# A nanobody on the helical face of aminopeptidase YpdF

The surface covered here is a mostly helical face of aminopeptidase YpdF from Terriglobia, together with the strands and loops beside it. It mixes hydrophobic side chains with charged ones, and the binder, a 116-residue nanobody, meets it with both CDR loops and framework. Every structure and binding effect described here is a computed prediction, not a measurement.

Target sequence: MTRTVFVGRAAPRWKKAYNAVLEAQLAAISTVRHGVRADKPDLAARKVLKSFGLDKAFTHSTGHGLGLEIHEPPRLGRKENTTLQAGMVVTIEPGIYIEAEGGIRIEDTVLVTANGCEILTPTSKTLTII

Starting nanobody: QVQLQESGGGLVQAGGSLRLSCAASGNTFSNLYLGWYRQAPGKEREFVAGIGRYATLYADSVKGRFTISRDNAKNTVYLQMNSLKPEDTAVYYCAAISSTTLRQYWGQGTQVTVSS

Modelled complex:
């Protein structure tokens, strides 16, 4: 589980970026269910980030399995043909990175179910300023 | 907690249009990521469309025909369904995810039947 925390006062653009990554994560979570291709949650996250103009700052896959398969764990990334199955545990972790400035990543672990998923790491996603 | 109530389902001829509504009560509506799902007889529930505060998302099978929208003043999310096909026949469910708690909420569903 990964959360972004700002120390002091967050610049307005980083608050907007945090909201974009959070919405991308929620969009990805909304697509997860038994029978969905593993590239669909990744596509959902990327479409949201594109609407904010941040898609090119997203440089890794949206997530991966936690080793519940006897073969490769599924990647939640572009062109992945693996189908998610109920009982799989996967991460949903979109993020953006801007060279020389920093990054934001929000990660949760979900259990795939027949009609959706169960979020196993239910903590507040309100932006925290320390 | 959030309660979701769908309405607007019914029988419509192929090529026709229908607008579904989902009224939300309870938590602050603006903090909800909202969506529509559907389940045809003998099939698994599938994602149809989603809407956050800033962006929308559509399943490939409905893109260009369906439009999701929200009215924050009325605490309501809509699904405008155009160019309906018999394959769109399903129970349509409204769903929400709280952006602050990650709790998930589901409506009870509304039947849409598209006759050929």
């Amino acid at each position: 589980m990964t959360r972004t925390v700002f120390v002091g006062r967050a610049a307005p653009r980083w608050k907007k970026a945090y909201n974009a990554v959070l919405e991308a994560q929620l969009a990805a979570i909304s697509t997860v269910r038994h029978g969905v291709r593993a590239d669909k949650p990744d596509l959902a996250a990327r479409k949201v980030l594109k609407s904010f103009g941040l898609d090119k700052a997203f440089t890794h896959s949206t997530g991966h399995g936690l080793g519940l398969e006897i073969h490769e764990p599924p990647r939640l990334g572009r062109k992945e043909n693996t189908t998610l199955q109920a009982g799989m545990v996967v991460t949903i972790e979109p993020g953006i990175y801007i060279e020389a400035e920093g990054g934001i990543r929000i990660e949760d672990t979900v259990l795939v179910t027949a009609n959706g998923c169960e979020i196993l790491t239910p903590t507040s996603k309100t932006l925290t300023i320390i | 907690q959030v309660q979701l109530q769908e309405s607007g389902g019914g029988l419509v001829q192929a090529g026709g249009s229908l607008r579904l509504s989902c009224a939300a009560s309870g938590n602050t509506f603006s903090n909800l990521y909202l969506g529509w799902y559907r389940q045809a007889p003998g099939k698994e529930r599938e994602f149809v469309a989603g809407i956050g505060r800033y962006a929308t998302l559509y399943a490939d099978s409905v893109k260009g025909r369906f439009t999701i929208s929200r009215d924050n003043a009325k605490n309501t999310v809509y699904l405008q369904m155009n160019s309906l096909k018999p394959e769109d026949t399903a129970v349509y469910y409204c769903a929400a995810i709280s952006s602050t708690t990650l709790r998930q909420y589901w409506g009870q569903g509304t039947q849409v039947t598209v006759s050929s």

Numbering runs sequentially along each chain, without an antibody scheme. Each mutant is built on and compared with the reference, the best design so far.

## The CDR loops across the face

At binder position 54 in CDR2, tyrosine lies against target N19, E23 and F52, with a backbone hydrogen bond to E23. What does the smaller ring of Y54H do?

Result: Predicted affinity is about the same, and the reference stays. Histidine keeps the backbone bond and the F52 contact but loses N19, which suggests that tyrosine's extra reach adds little.

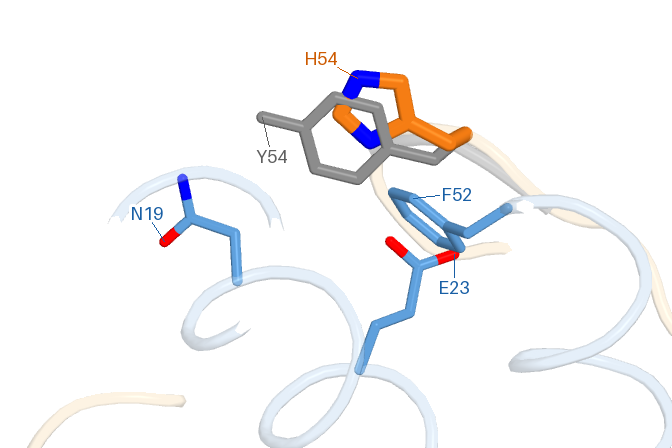
Y54H near target N19, E23 and F52, with the old side chain gray, the new one orange and target residues blue. In every panel, a dashed line is a polar contact in that particular model; a bond that most other predictions lack is treated as absent in the text.

Binder Q104, in CDR3, only grazes target I29, C117 and I119. How does the hydrophobic swap Q104L fare there?

Result: Predicted binding is far weaker, and the mutant has no reliable pose. Such light contacts do not explain the loss, though leucine may lack a polar interaction that the glutamine amide can supply.

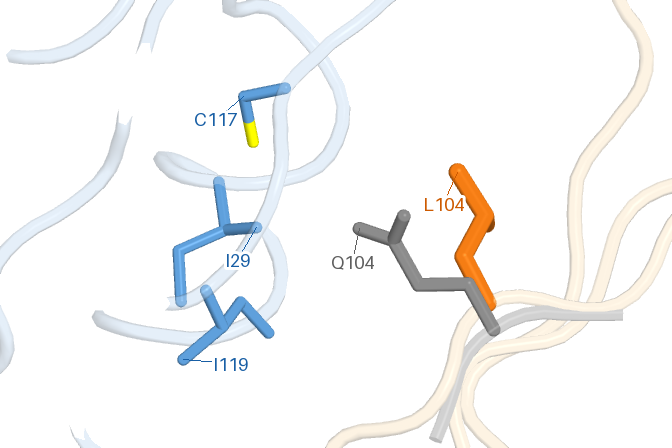
Q104L laid onto the reference pose, with target I29, C117 and I119.

In CDR2, binder L57 rests on target A44 and K47. What happens when L57D puts a negative charge near that lysine?

Result: Predicted affinity decreases sharply, leaving no trustworthy model of the complex. Leucine probably covers the alanine and the lysine's hydrocarbon stem, where a short carboxylate would be costly to bury.

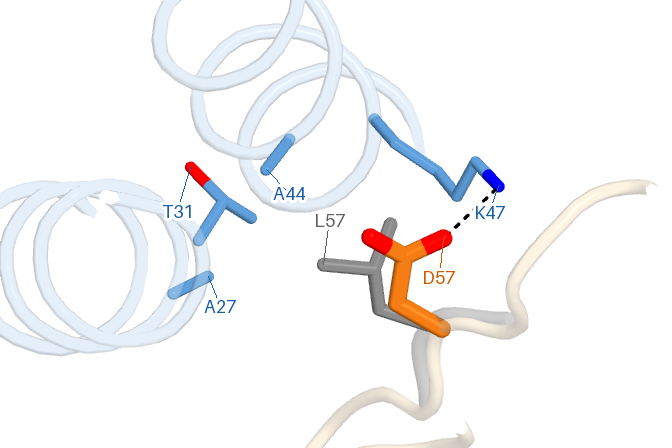
L57D with target A27, T31, A44 and K47.

Binder G52, also in CDR2, just brushes target E23. What comes of adding a small side chain with G52S?

Result: The mutant cannot be placed with confidence, and its predicted binding is much weaker. The contacts offer little explanation; perhaps space is tight, or the loop needs glycine's backbone freedom.

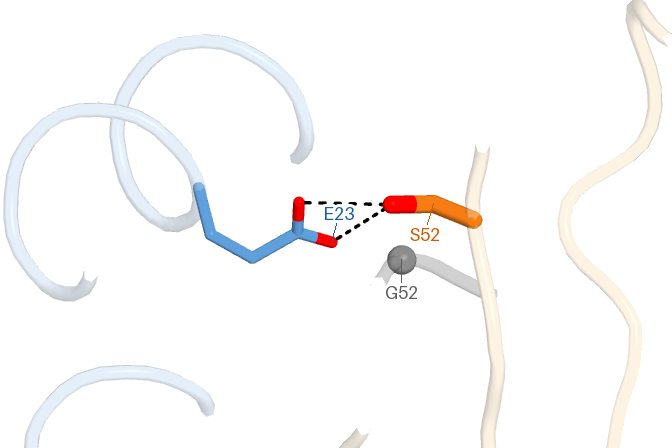
G52S beside target E23.

The ring of binder Y33, in CDR1, spreads over target E23, L26, A27 and S30. How does leucine compare, in Y33L?

Result: Predicted affinity decreases steeply, and no dependable pose emerges. Hydrophobicity alone seems insufficient, since a branched side chain cannot reproduce a broad, flat ring lying along the helix.

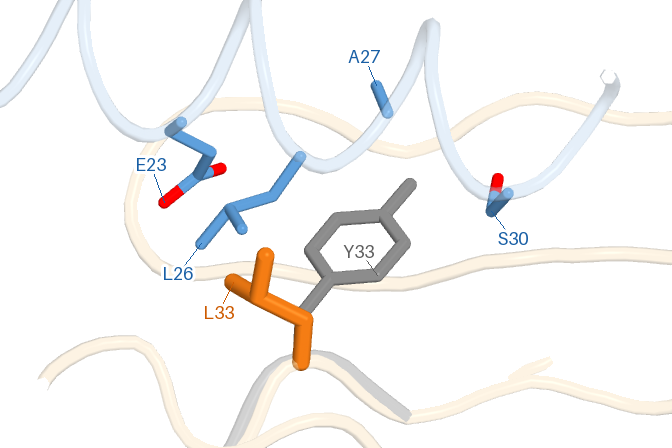
Y33L laid onto the reference pose, with target E23, L26, A27 and S30.

## CDR3 and the central helix

Binder L102, in CDR3, leans on target I119 and K125. What does the long, positively charged side chain of L102R do here?

Result: Predicted binding is stronger, and this mutant becomes the reference. Arginine keeps the I119 contact while adding a hydrogen bond to target Q25 and a salt bridge to target D108. Its stem probably does leucine's packing job while its tip satisfies polar partners. Binder I97 also gains contact with target L26.

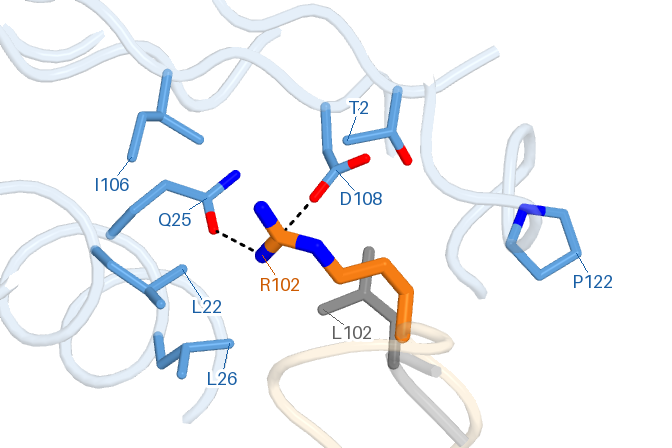
L102R among target residues including Q25, L26, D108 and P122.

Back in CDR1, binder Y33 covers the target helix from E23 to S30. What if Y33S offers a hydroxyl without the ring?

Result: Far weaker binding is predicted, with no convincing pose. Neither leucine nor serine stands in for tyrosine, so the ring's size and shape are the likely requirement.

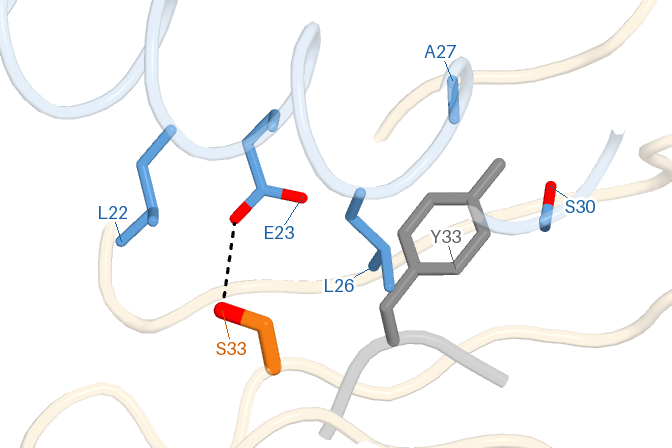
Y33S with target L22, E23, L26, A27 and S30.

Binder S99, in CDR3, makes only glancing contact with target L22 and L26. How is the charge of S99D received?

Result: Predicted affinity holds steady, so the swap is not kept. Aspartate settles against L22, possibly with its charge still exposed to water.

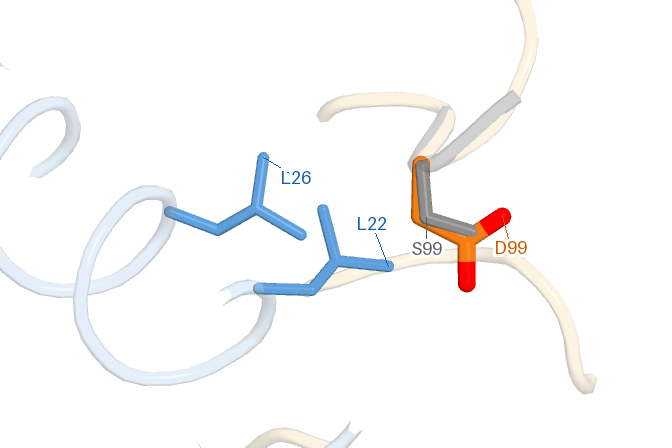
S99D near target L22 and L26.

## The CDR2 tip and CDR3

Binder Y54 touches target N19, E23 and F52, whereas binder S98 in CDR3 has no steady partner. What do Y54H and S98D do together?

Result: Predicted affinity increases, and both swaps join R102 in the new reference. H54 retains its backbone bond to E23, lies against target S51 and F52, and hydrogen-bonds to the S51 backbone. D98 still has no lasting contact, but binder Q104 gains a hydrogen bond to the backbone of target I119. Y54H was neutral on the starting design and S98D is untested alone, so neither can take the credit.

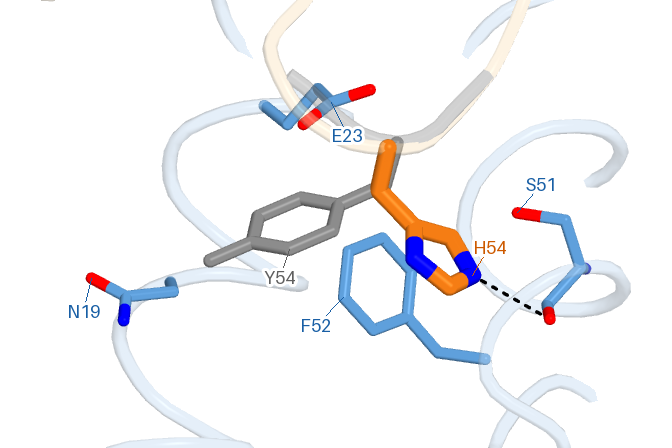
Y54H with target N19, E23, S51 and F52.

Binder H54 now engages target E23, S51 and F52. What follows when H54V removes the ring?

Result: There is little change in predicted binding, and histidine stays. Valine gives up S51 but preserves the F52 contact and the backbone bond to E23, so the S51 hydrogen bond appears dispensable.

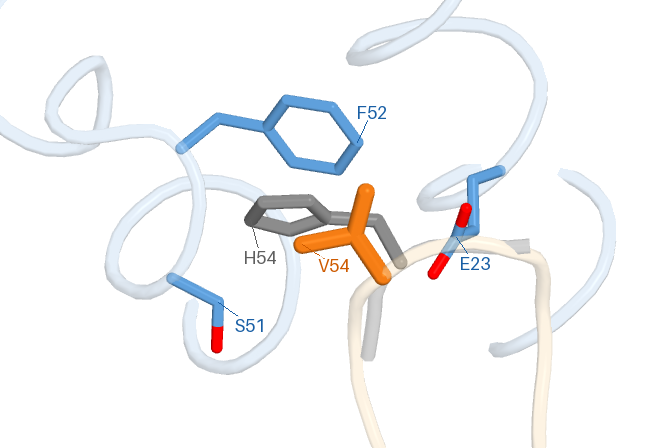
H54V with target E23, S51 and F52.

Besides those H54 contacts, the reference has binder R102 bonded to target Q25 and D108 and resting on I119 and P122. Where does restoring both original residues, with H54Y and R102L, leave it?

Result: Predicted affinity decreases, and the reference stands. Tyrosine trades S51 for N19. Leucine touches target I29, D108, I119 and K125 but cannot make arginine's polar bonds, and binder Q104 loses its hydrogen bonds to the backbone of target C117 and I119. Losing arginine is a plausible cause, although this pair does not isolate it.

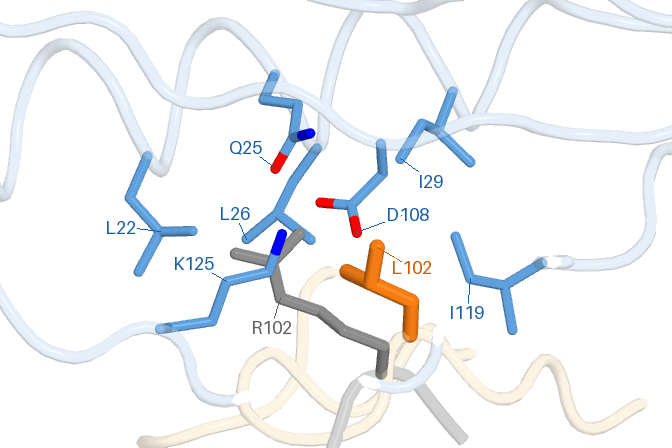
R102L among target residues including Q25, I29, D108, I119 and K125.

Binder T100, in CDR3, skims target T123 and S124. What is the effect of trimming it with T100A?

Result: Predicted binding is essentially unchanged, and the swap is dropped. Alanine skims the same residues and target K125, suggesting that this position bears little load.

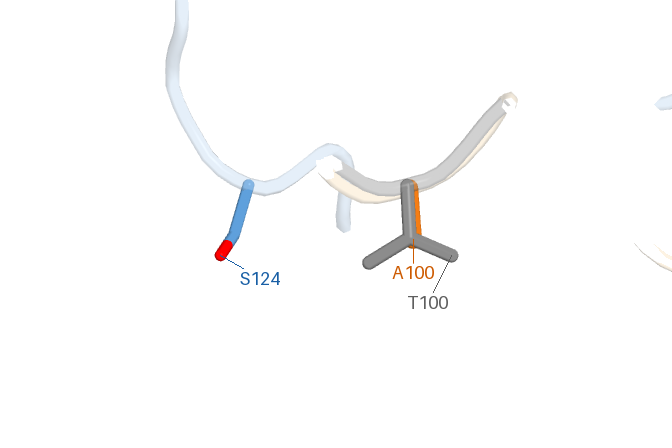
T100A near target S124.

Returning to binder H54, beside target E23, S51 and F52, how does the positive charge of H54R fit?

Result: Predicted affinity stays level, so the reference is unchanged. Arginine keeps the hydrogen bonds to E23 and S51 and the F52 contact, but approaches the like charge of target K16. The position's tolerance probably reflects a bond to E23 made through the binder's backbone, which every residue tried can offer.

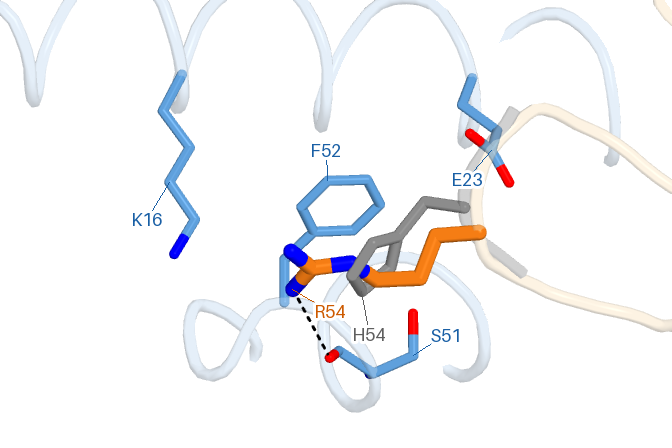
H54R with target K16, E23, S51 and F52.

With binder H54 bonded to target S51 and binder R102 to target Q25 and D108, what does the pairing of H54V and R102L do?

Result: Weaker binding is predicted, and neither swap is kept. Valine again holds E23 and F52. Leucine touches D108 and I119 without arginine's polar bonds, and binder Q104 lets go of I119. A new hydrogen bond from binder E44 to target H34 does not make up the difference. Because H54V alone was neutral, R102L is the likely cause.

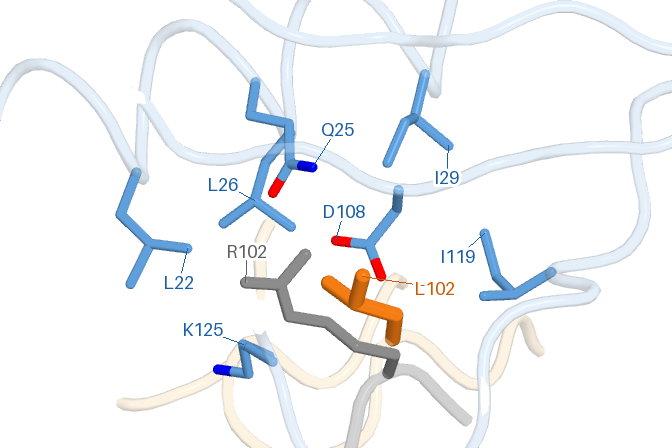
R102L with target residues including Q25, L26, D108 and I119.

## The flanks of CDR2 and CDR3

Binder Y58 in CDR2 has no consistent target contact, while binder S99 in this reference sits against target L22. What happens when Y58N and S99G shrink both?

Result: Predicted affinity hardly moves, and the reference remains. N58 grazes target K47, and G99 only brushes target L22 and L26. Both side chains seem peripheral.

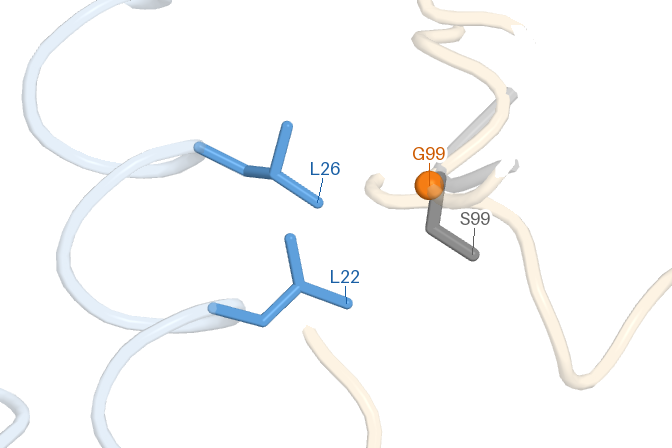
S99G near target L22 and L26.

Binder R53 and A55, in CDR2, each hydrogen-bond to target E23 through their backbone, and A55 also touches target V48. What do the hydroxyls of R53S and A55S bring?

Result: Predicted binding is comparable, so the swaps are not adopted. Both serines add side-chain hydrogen bonds to E23, and the earlier contacts persist. The new bonds may merely replace bonds to water, around a glutamate that is already well held.

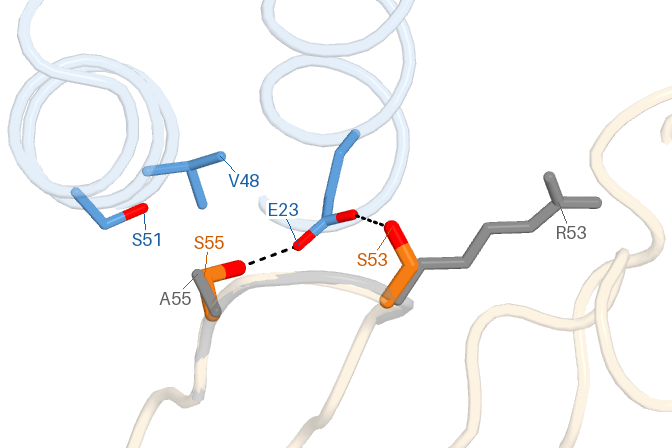
R53S and A55S with target E23, V48 and S51.

## The whole interface

The best design carries Y54H, S98D and L102R. Its modelled interface is confident, and its predicted binding is far stronger than that of the starting nanobody.

Final nanobody: QVQLQESGGGLVQAGGSLRLSCAASGNTFSNLYLGWYRQAPGKEREFVAGIGRHATLYADSVKGRFTISRDNAKNTVYLQMNSLKPEDTAVYYCAAIDSTTRRQYWGQGTQVTVSS

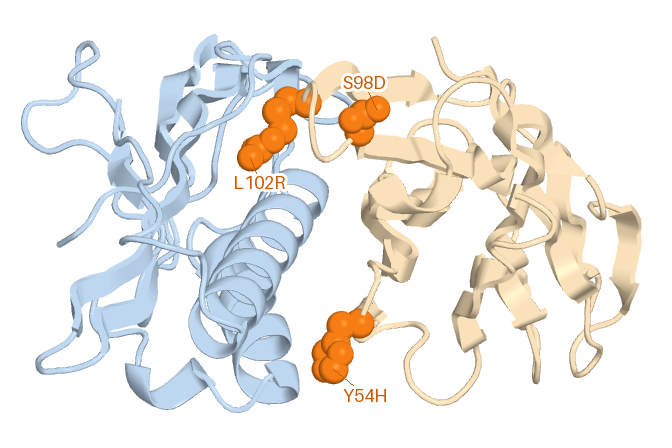
The final complex, with the target pale blue, the binder pale orange and the side chains that differ from the start as orange spheres.

What does this target want from a binder? The predictions favor a broad aromatic ring at binder position 33, over target L26 and A27, and a hydrophobic side chain at binder 57, against target A44 and K47. They favor arginine at binder 102, reaching target Q25 and D108, and glutamine at binder 104, whose amide can bond to the backbone of target C117 and I119.

In CDR2, they favor glycine at 52 and a loop whose backbone at 53 to 55 holds target E23, with considerable freedom in those side chains. Binder 58, 99 and 100 also look tolerant, while H54 and D98 have support only as a pair. Framework Y37, E44 and R45 meet target S30 and R33 in the model, but their importance is untested.

The changes to avoid, on these predictions, are removing the ring at binder 33, putting an acid at 57, adding even serine's small side chain at 52, and using leucine in place of the polar side chains at 102 and 104.